# Designing a minibinder for a Nudix hydrolase

How can a small protein grip a surface that mixes charged arginines, oily side chains and exposed loop backbone? Each calls for a different partner, and burying a polar group without one costs energy. This is the problem posed by a site on a Nudix hydrolase domain-containing protein from Bacteroidota. All structures and binding effects here come from computation, not measurement.

Target sequence: MRKNFSARSIQQFNVRVYGIYMNATSVLVTDEFCLGMRMTKFPGGGLEFGEGTLDGLRREIKEELHQEPVILKHFYTTDFFQRTLLVEPPSQLLSIYYLIDLPFPRKIFLVDKPFDFSVEQEGAQTFRMLNLHESDEVMTFPIDRHVWKLLQKTFLQELP

Starting 70-residue binder: EIKKLIEAVKKNPNDPELIKALIAVIKKLLDEFDDDDDDEYIDVLKEADFSSMSGKQLIKILELLMRIIQ

Co-folded model of the target and the binder:
Amino acid sequence: MRKNFSARSIQQFNVRVYGIYMNATSVLVTDEFCLGMRMTKFPGGGLEFGEGTLDGLRREIKEELHQEPVILKHFYTTDFFQRTLLVEPPSQLLSIYYLIDLPFPRKIFLVDKPFDFSVEQEGAQTFRMLNLHESDEVMTFPIDRHVWKLLQKTFLQELP
Amino acid sequence: EIKKLIEAVKKNPNDPELIKALIAVIKKLLDEFDDDDDDEYIDVLKEADFSSMSGKQLIKILELLMRIIQ
């Protein structure tokens, strides 16, 4: 008999903030190594208590990209149910995406190949520009795939 | 039962039969989740190459899955 495990184990919201930096056709993504798995995500991370979403995003971008972002506008907030049951505690996701500009984009050490870590270990991270024409399947997580599709619809196609 | 396997792997982390048993338990637990589960990690884990992971990583994954189930 199949059991319905996880639906009642959610104990809190997990709020994440992400920055979308793009040129005309490409988007900055991060490749990360976590729990023995390779993942492709947008730059950003979890919101901490005591900070608003913009300050949280500034903190994350400063840590990851070593510069202060210019936050241009809100792009998307999670509007469908998504869980993350393999983090502590099990949580319902609320992910918030902002379009950003970076004053020193050449300061970013970019790699050409996916997952091109100098050492592949827990917490390894690299950055690359990913062409927005690529399939959303290049993004690891369902909400990031959804955001990728929204970016494609918003910035690549002008339908009559 | 699974707790005894975890302790055995901690004591003998390079024992290939214990690692194989650990992977088998993880896969069995993953099979109990619905294909339409709205979790960010489950589909990623169902496609993961567990044979490339360390015993420590496998134990962490199993402990997280057990917390969800019980």

The binder meets the site through an acidic loop and its third and fourth helices. Each step is compared with the baseline, the best design so far, and its changes carry forward only if it improves on that design. Target residues are labelled as such; all others are the binder's.

## 1. What do D35P, L64R and I68G do?

Predicted affinity falls. In helix 4, Leu64 had packed against target Leu86 and Glu88, and Ile68 against target Leu85, while loop residue Asp35 had no steady partner. Glycine removes a side chain and can weaken a helix, but the variant cannot be placed reliably, so the cause is uncertain.

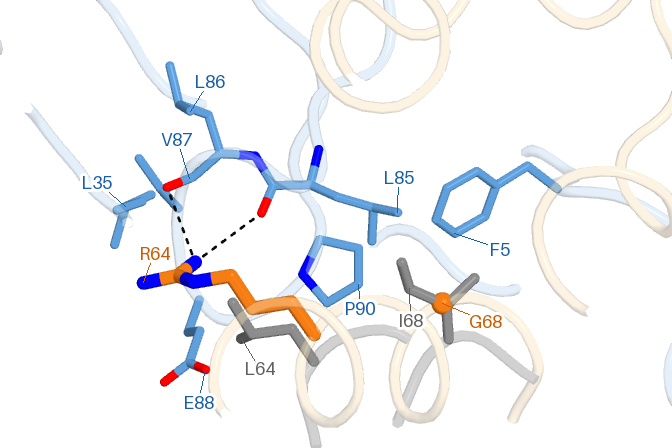
L64R and I68G near target Leu85, Leu86 and Glu88, with old side chains gray, new ones orange and target residues blue. Dashes in these pictures mark polar contacts in a single prediction; the text follows the consensus of the predictions, so the two can differ.

## 2. How does the loop respond to D38E and D39N?

Predicted affinity falls sharply, leaving no dependable pose. Asp38 had made backbone hydrogen bonds with target Gln82 and Arg83, and Asp39 had bonded to the backbone of target Leu85. Even modest differences in length or charge may upset this close fit.

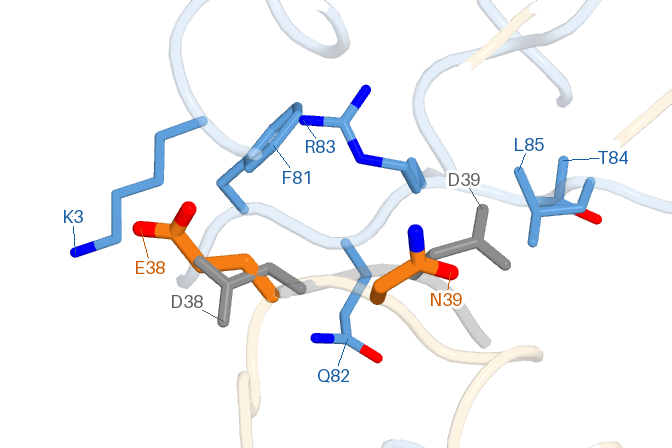
D38E and D39N beside target Gln82, Arg83 and Leu85.

## 3. What follows from D34P, V44L and Q57D?

Predicted affinity rises, making this the baseline. In helix 3, Leu44 keeps valine's contacts with target Thr140 and Phe141 and also reaches target Met37, plausibly filling the oily patch better. Pro34 still rests on target Arg2 but gives up the salt bridge. Asp57 gains packing on target Leu35, though it sits near the like-charged target Glu122.

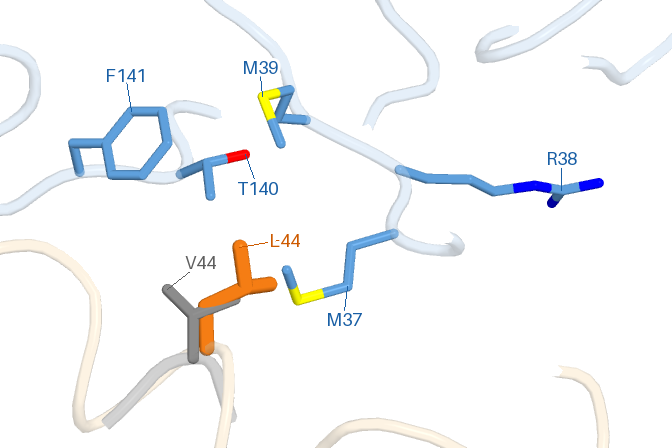
V44L among target Met37, Thr140 and Phe141.

## 4. What about Y41L, E47K and L64R?

The pose shifts and predicted affinity rises, so all three carry forward. Leu41 keeps tyrosine's contact with target Leu86 and trades target Phe141 for Leu85. Lys47 forms a salt bridge with target Glu137, despite nearby target Arg145.

Arg64 adds a salt bridge to target Glu88 and a hydrogen bond to the target's Leu86 backbone. This suggests that arginine alone was not the trouble in step 1.

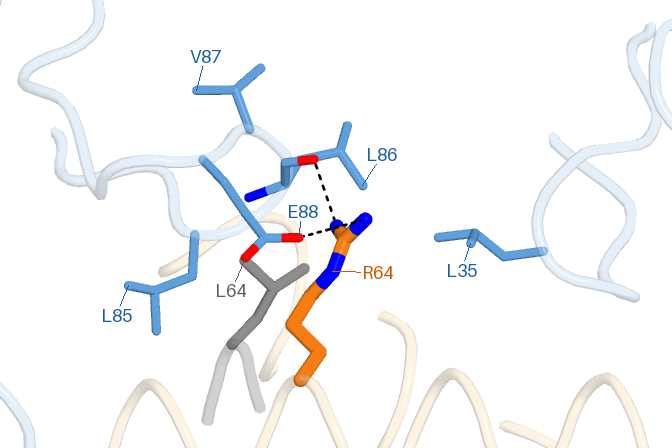
L64R beside target Leu86 and Glu88.

## 5. Where do E32Q, D37S and E40D lead?

They bring a steep fall in predicted affinity. Ser37 loses the salt bridge to target Arg83. At the start of helix 3, the shorter Asp40 still bonds to target Thr84 but loses its bridge to target Arg16. These broken charge pairs are the likely cost, since position 32 only grazes the target either way.

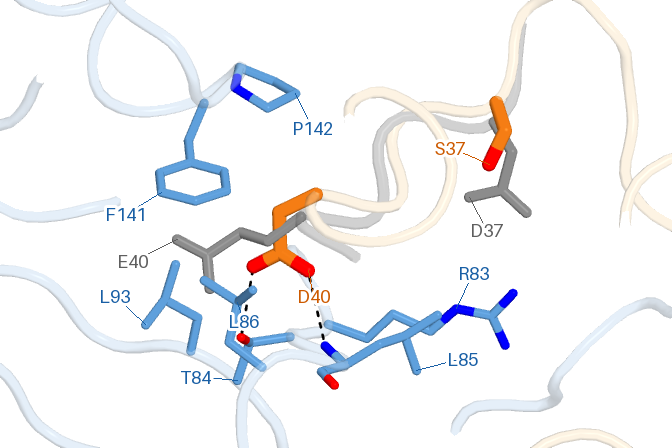
E40D and D37S near target Arg83, Thr84 and Phe141.

## 6. How do D39R, L44Q and I69R fare?

Predicted affinity falls a long way, and no trustworthy pose emerges. Asp39 had paired with target Arg83, which arginine would tend to repel. Glutamine puts a polar group where Leu44 had met target Met37 and Phe141. Either could matter; Ile69 had no lasting contact.

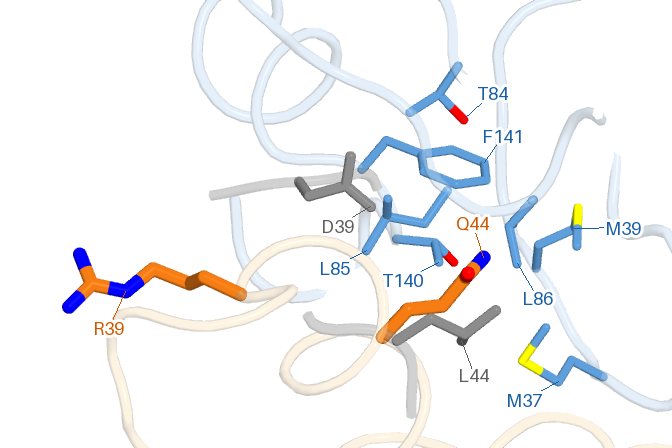
L44Q and D39R near target Met37, Leu85 and Phe141.

## 7. What happens with R67V and I68S?

Predicted affinity holds about level, and the baseline stays. Val67 exchanges a salt bridge with target Glu88 for packing on target Pro90, while Ser68 still touches target Leu85. The end of helix 4 appears fairly tolerant.

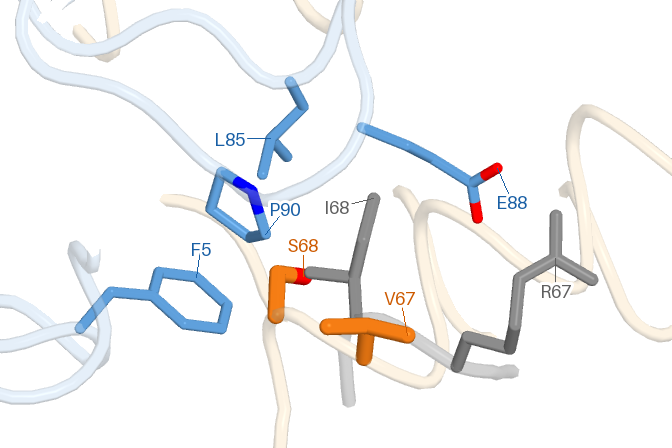
I68S and R67V near target Leu85, Glu88 and Pro90.

## 8. What is the effect of L44V, R64I and I68F?

Predicted affinity barely moves, so none is kept. Val44 still touches target Met37 and Phe141. Ile64 gives up arginine's polar bonds and rests on target Leu35, while Phe68 spreads from target Leu85 onto Phe5 and Pro90. The new packing may offset the lost bonds.

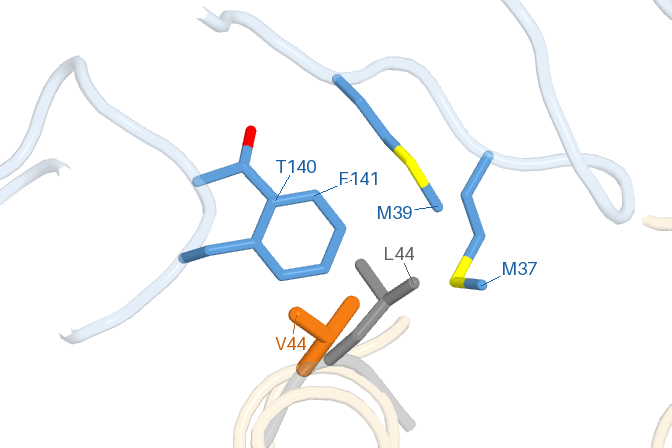
L44V beside target Met37, Thr140 and Phe141.

## 9. What comes of E40D with I69V?

Predicted affinity falls. Val69 picks up target Phe5, but Asp40 again lacks the bridge to target Arg16, and Asp39 loses its bond to the target's Thr84 backbone. Aspartate has the same charge as glutamate, so reach is probably what is missing.

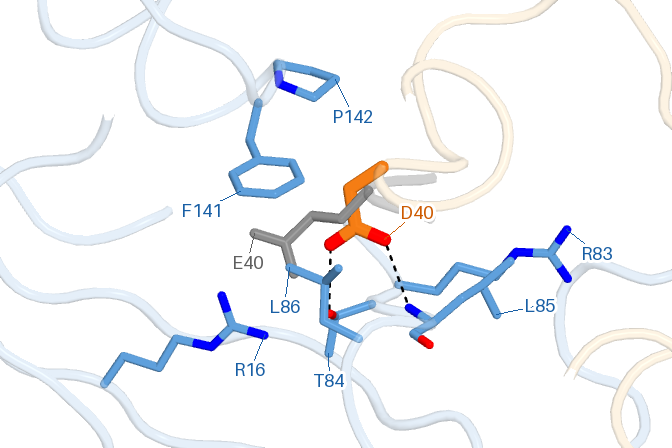
E40D near target Arg16, Thr84 and Phe141.

## 10. What do D38W, L41K and D43Y bring?

The result is a large fall in predicted affinity, with no reliable pose to inspect. Tryptophan adds bulk where Asp38 had bonded to target Gln82, and lysine brings charge where Leu41 had packed on target Leu85 and Leu86. Tyrosine also cannot reproduce Asp43's salt bridge with target Arg145. Their separate effects are unknown.

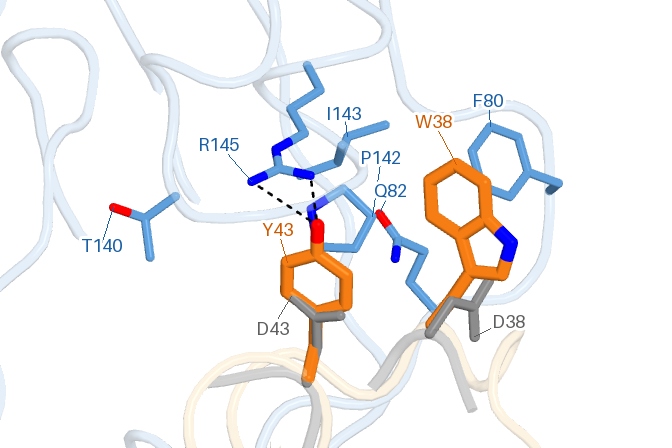
D43Y and D38W near target Gln82, Pro142 and Arg145.

## 11. How does helix 3 take E40D, L41F and D43P?

Predicted affinity falls, even though Phe41 extends leucine's packing to target Leu35 and Met37. Asp40 once more misses target Arg16. Pro43 loses aspartate's contacts with target Pro142 and Arg145, and may also strain the helix.

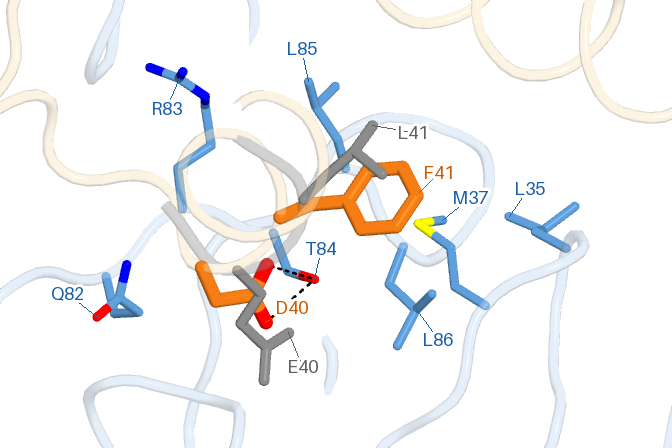
E40D and L41F near target Met37, Thr84 and Leu86.

## 12. What if the changes are D57N and R64Q?

This pair makes predicted affinity fall. Asn57 touches target Leu35 rather than Gly36. Gln64 hydrogen-bonds to the target backbone at Leu85 and Val87, but cannot form a salt bridge with target Glu88. That loss may count here because, unlike in step 8, no large hydrophobic side chain is added.

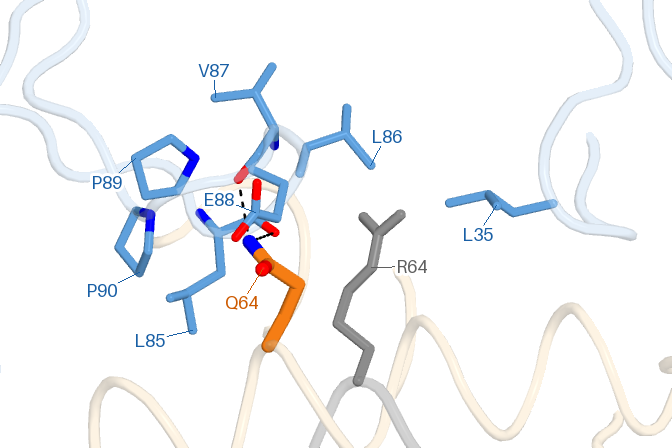
R64Q beside target Leu85, Val87 and Glu88.

## 13. What results from K47Q, D57H and I61W?

Predicted affinity falls heavily. His57 bonds to the target's Gly36 backbone, and Trp61 packs on target Leu35, Met37 and Leu86, which isoleucine scarcely reached. However, the pose shifts: Asp37 and Asp39 lose contacts with target Arg83, and Gln47 lacks the bridge to target Glu137. The added bulk may lever the binder out of position.

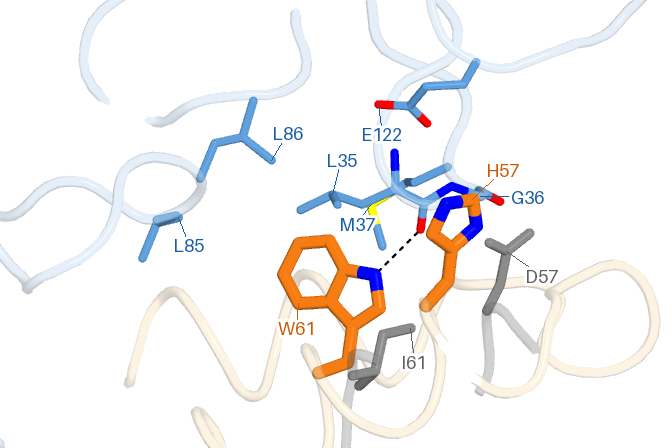
D57H and I61W near target Leu35, Gly36 and Met37.

## 14. What difference do F33M and D43I make?

Predicted affinity rises, and both join the baseline. Met33 settles on target Phe5, whereas phenylalanine only brushed the target. Ile43 surrenders the salt bridge with target Arg145 but packs on target Phe141 as well as Pro142, and Leu44 now also reaches target Met39 and Leu86. A more continuous hydrophobic surface may outweigh the lost charge pair.

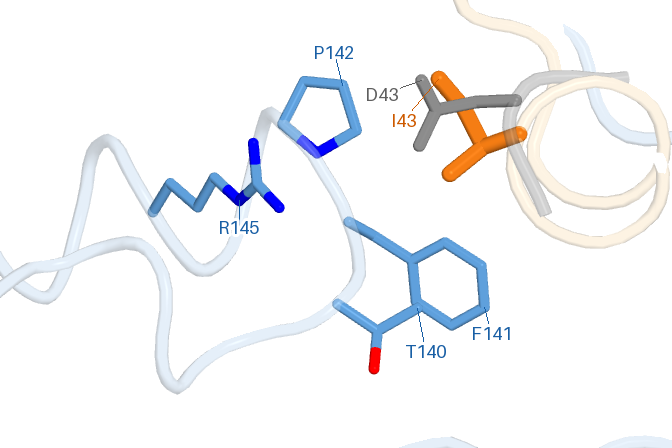
D43I beside target Phe141, Pro142 and Arg145.

## 15. How do M33K, D39E and L44V compare?

Together they cause predicted affinity to fall. Lys33 still touches target Phe5. The longer Glu39 keeps the bridge to target Arg83 but loses the bond to the target's Thr84 backbone, while Val44 no longer reaches target Met39 or Leu86. Both the loop and the oily patch seem to fit less snugly.

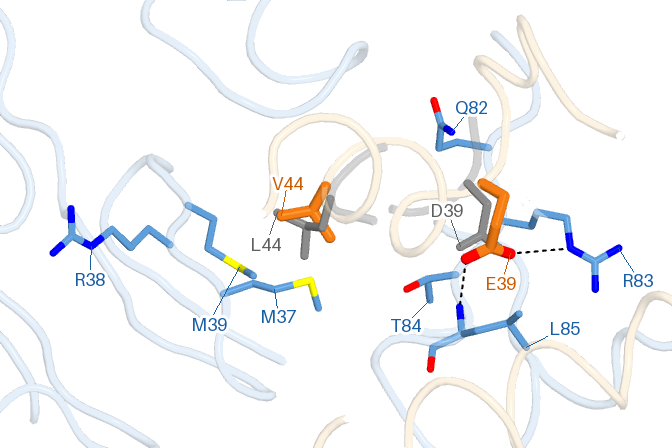
D39E and L44V near target Met39, Arg83 and Thr84.

## 16. What happens under K47E, K60D and R64S?

Predicted affinity falls, and the baseline stands. Glu47 removes a like charge near target Arg145 but finds no steady partner. Asp60 nearly loses lysine's contact with target Leu35, and Ser64 gives up arginine's backbone bonds and its bridge to target Glu88. The short side chains probably leave helix 4 with too little grip.

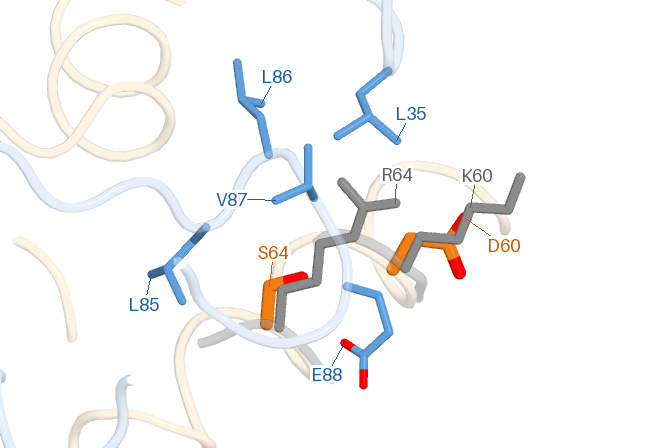
R64S and K60D near target Leu35, Leu86 and Glu88.

## What this target wants

The best design comes from step 14 and retains the changes of steps 3 and 4. Its predicted affinity is far above the starting binder's, and its interface is modelled with confidence.

Final sequence: EIKKLIEAVKKNPNDPELIKALIAVIKKLLDEMPDDDDDELIILLKKADFSSMSGKDLIKILERLMRIIQ

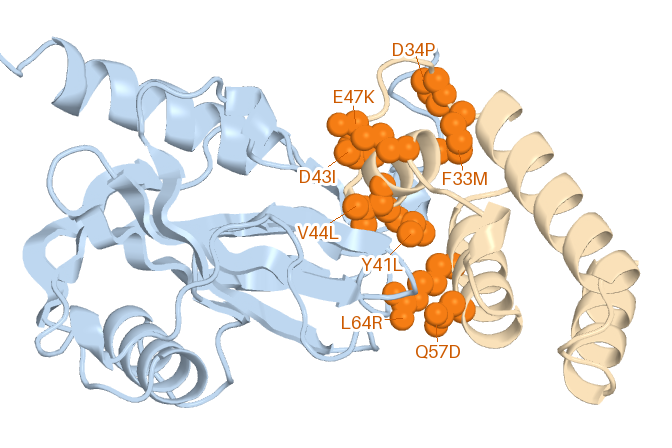
The final complex, with the target pale blue, the binder pale orange and side chains that differ from the start as orange spheres.

Because changes always came in groups, lessons about single positions are inferences. The predictions favor an acidic anchor: Asp37 and Asp39 pair with target Arg83, Asp38 and Asp39 hydrogen-bond along target Gln82 to Leu85, and Glu40 reaches target Arg16. Length seems to matter as well as charge, since predicted affinity falls in every variant that replaces Asp39 or shortens Glu40.

Beside this anchor, they favor medium-sized hydrophobic side chains. Leu41, Ile43 and Leu44 together cover target Met37, Met39, Leu85, Leu86, Phe141 and Pro142, while Met33 meets target Phe5. On helix 4, Arg64 suits target Glu88 and the neighboring backbone, although isoleucine is tolerated alongside Phe68 and Val44. Positions 67 and 68 allow some variety.

The predictions argue against disturbing the acidic anchor, putting polar or charged groups at 41 or 44, adding great bulk at 38 or 61, and placing proline or glycine within the contacting helices.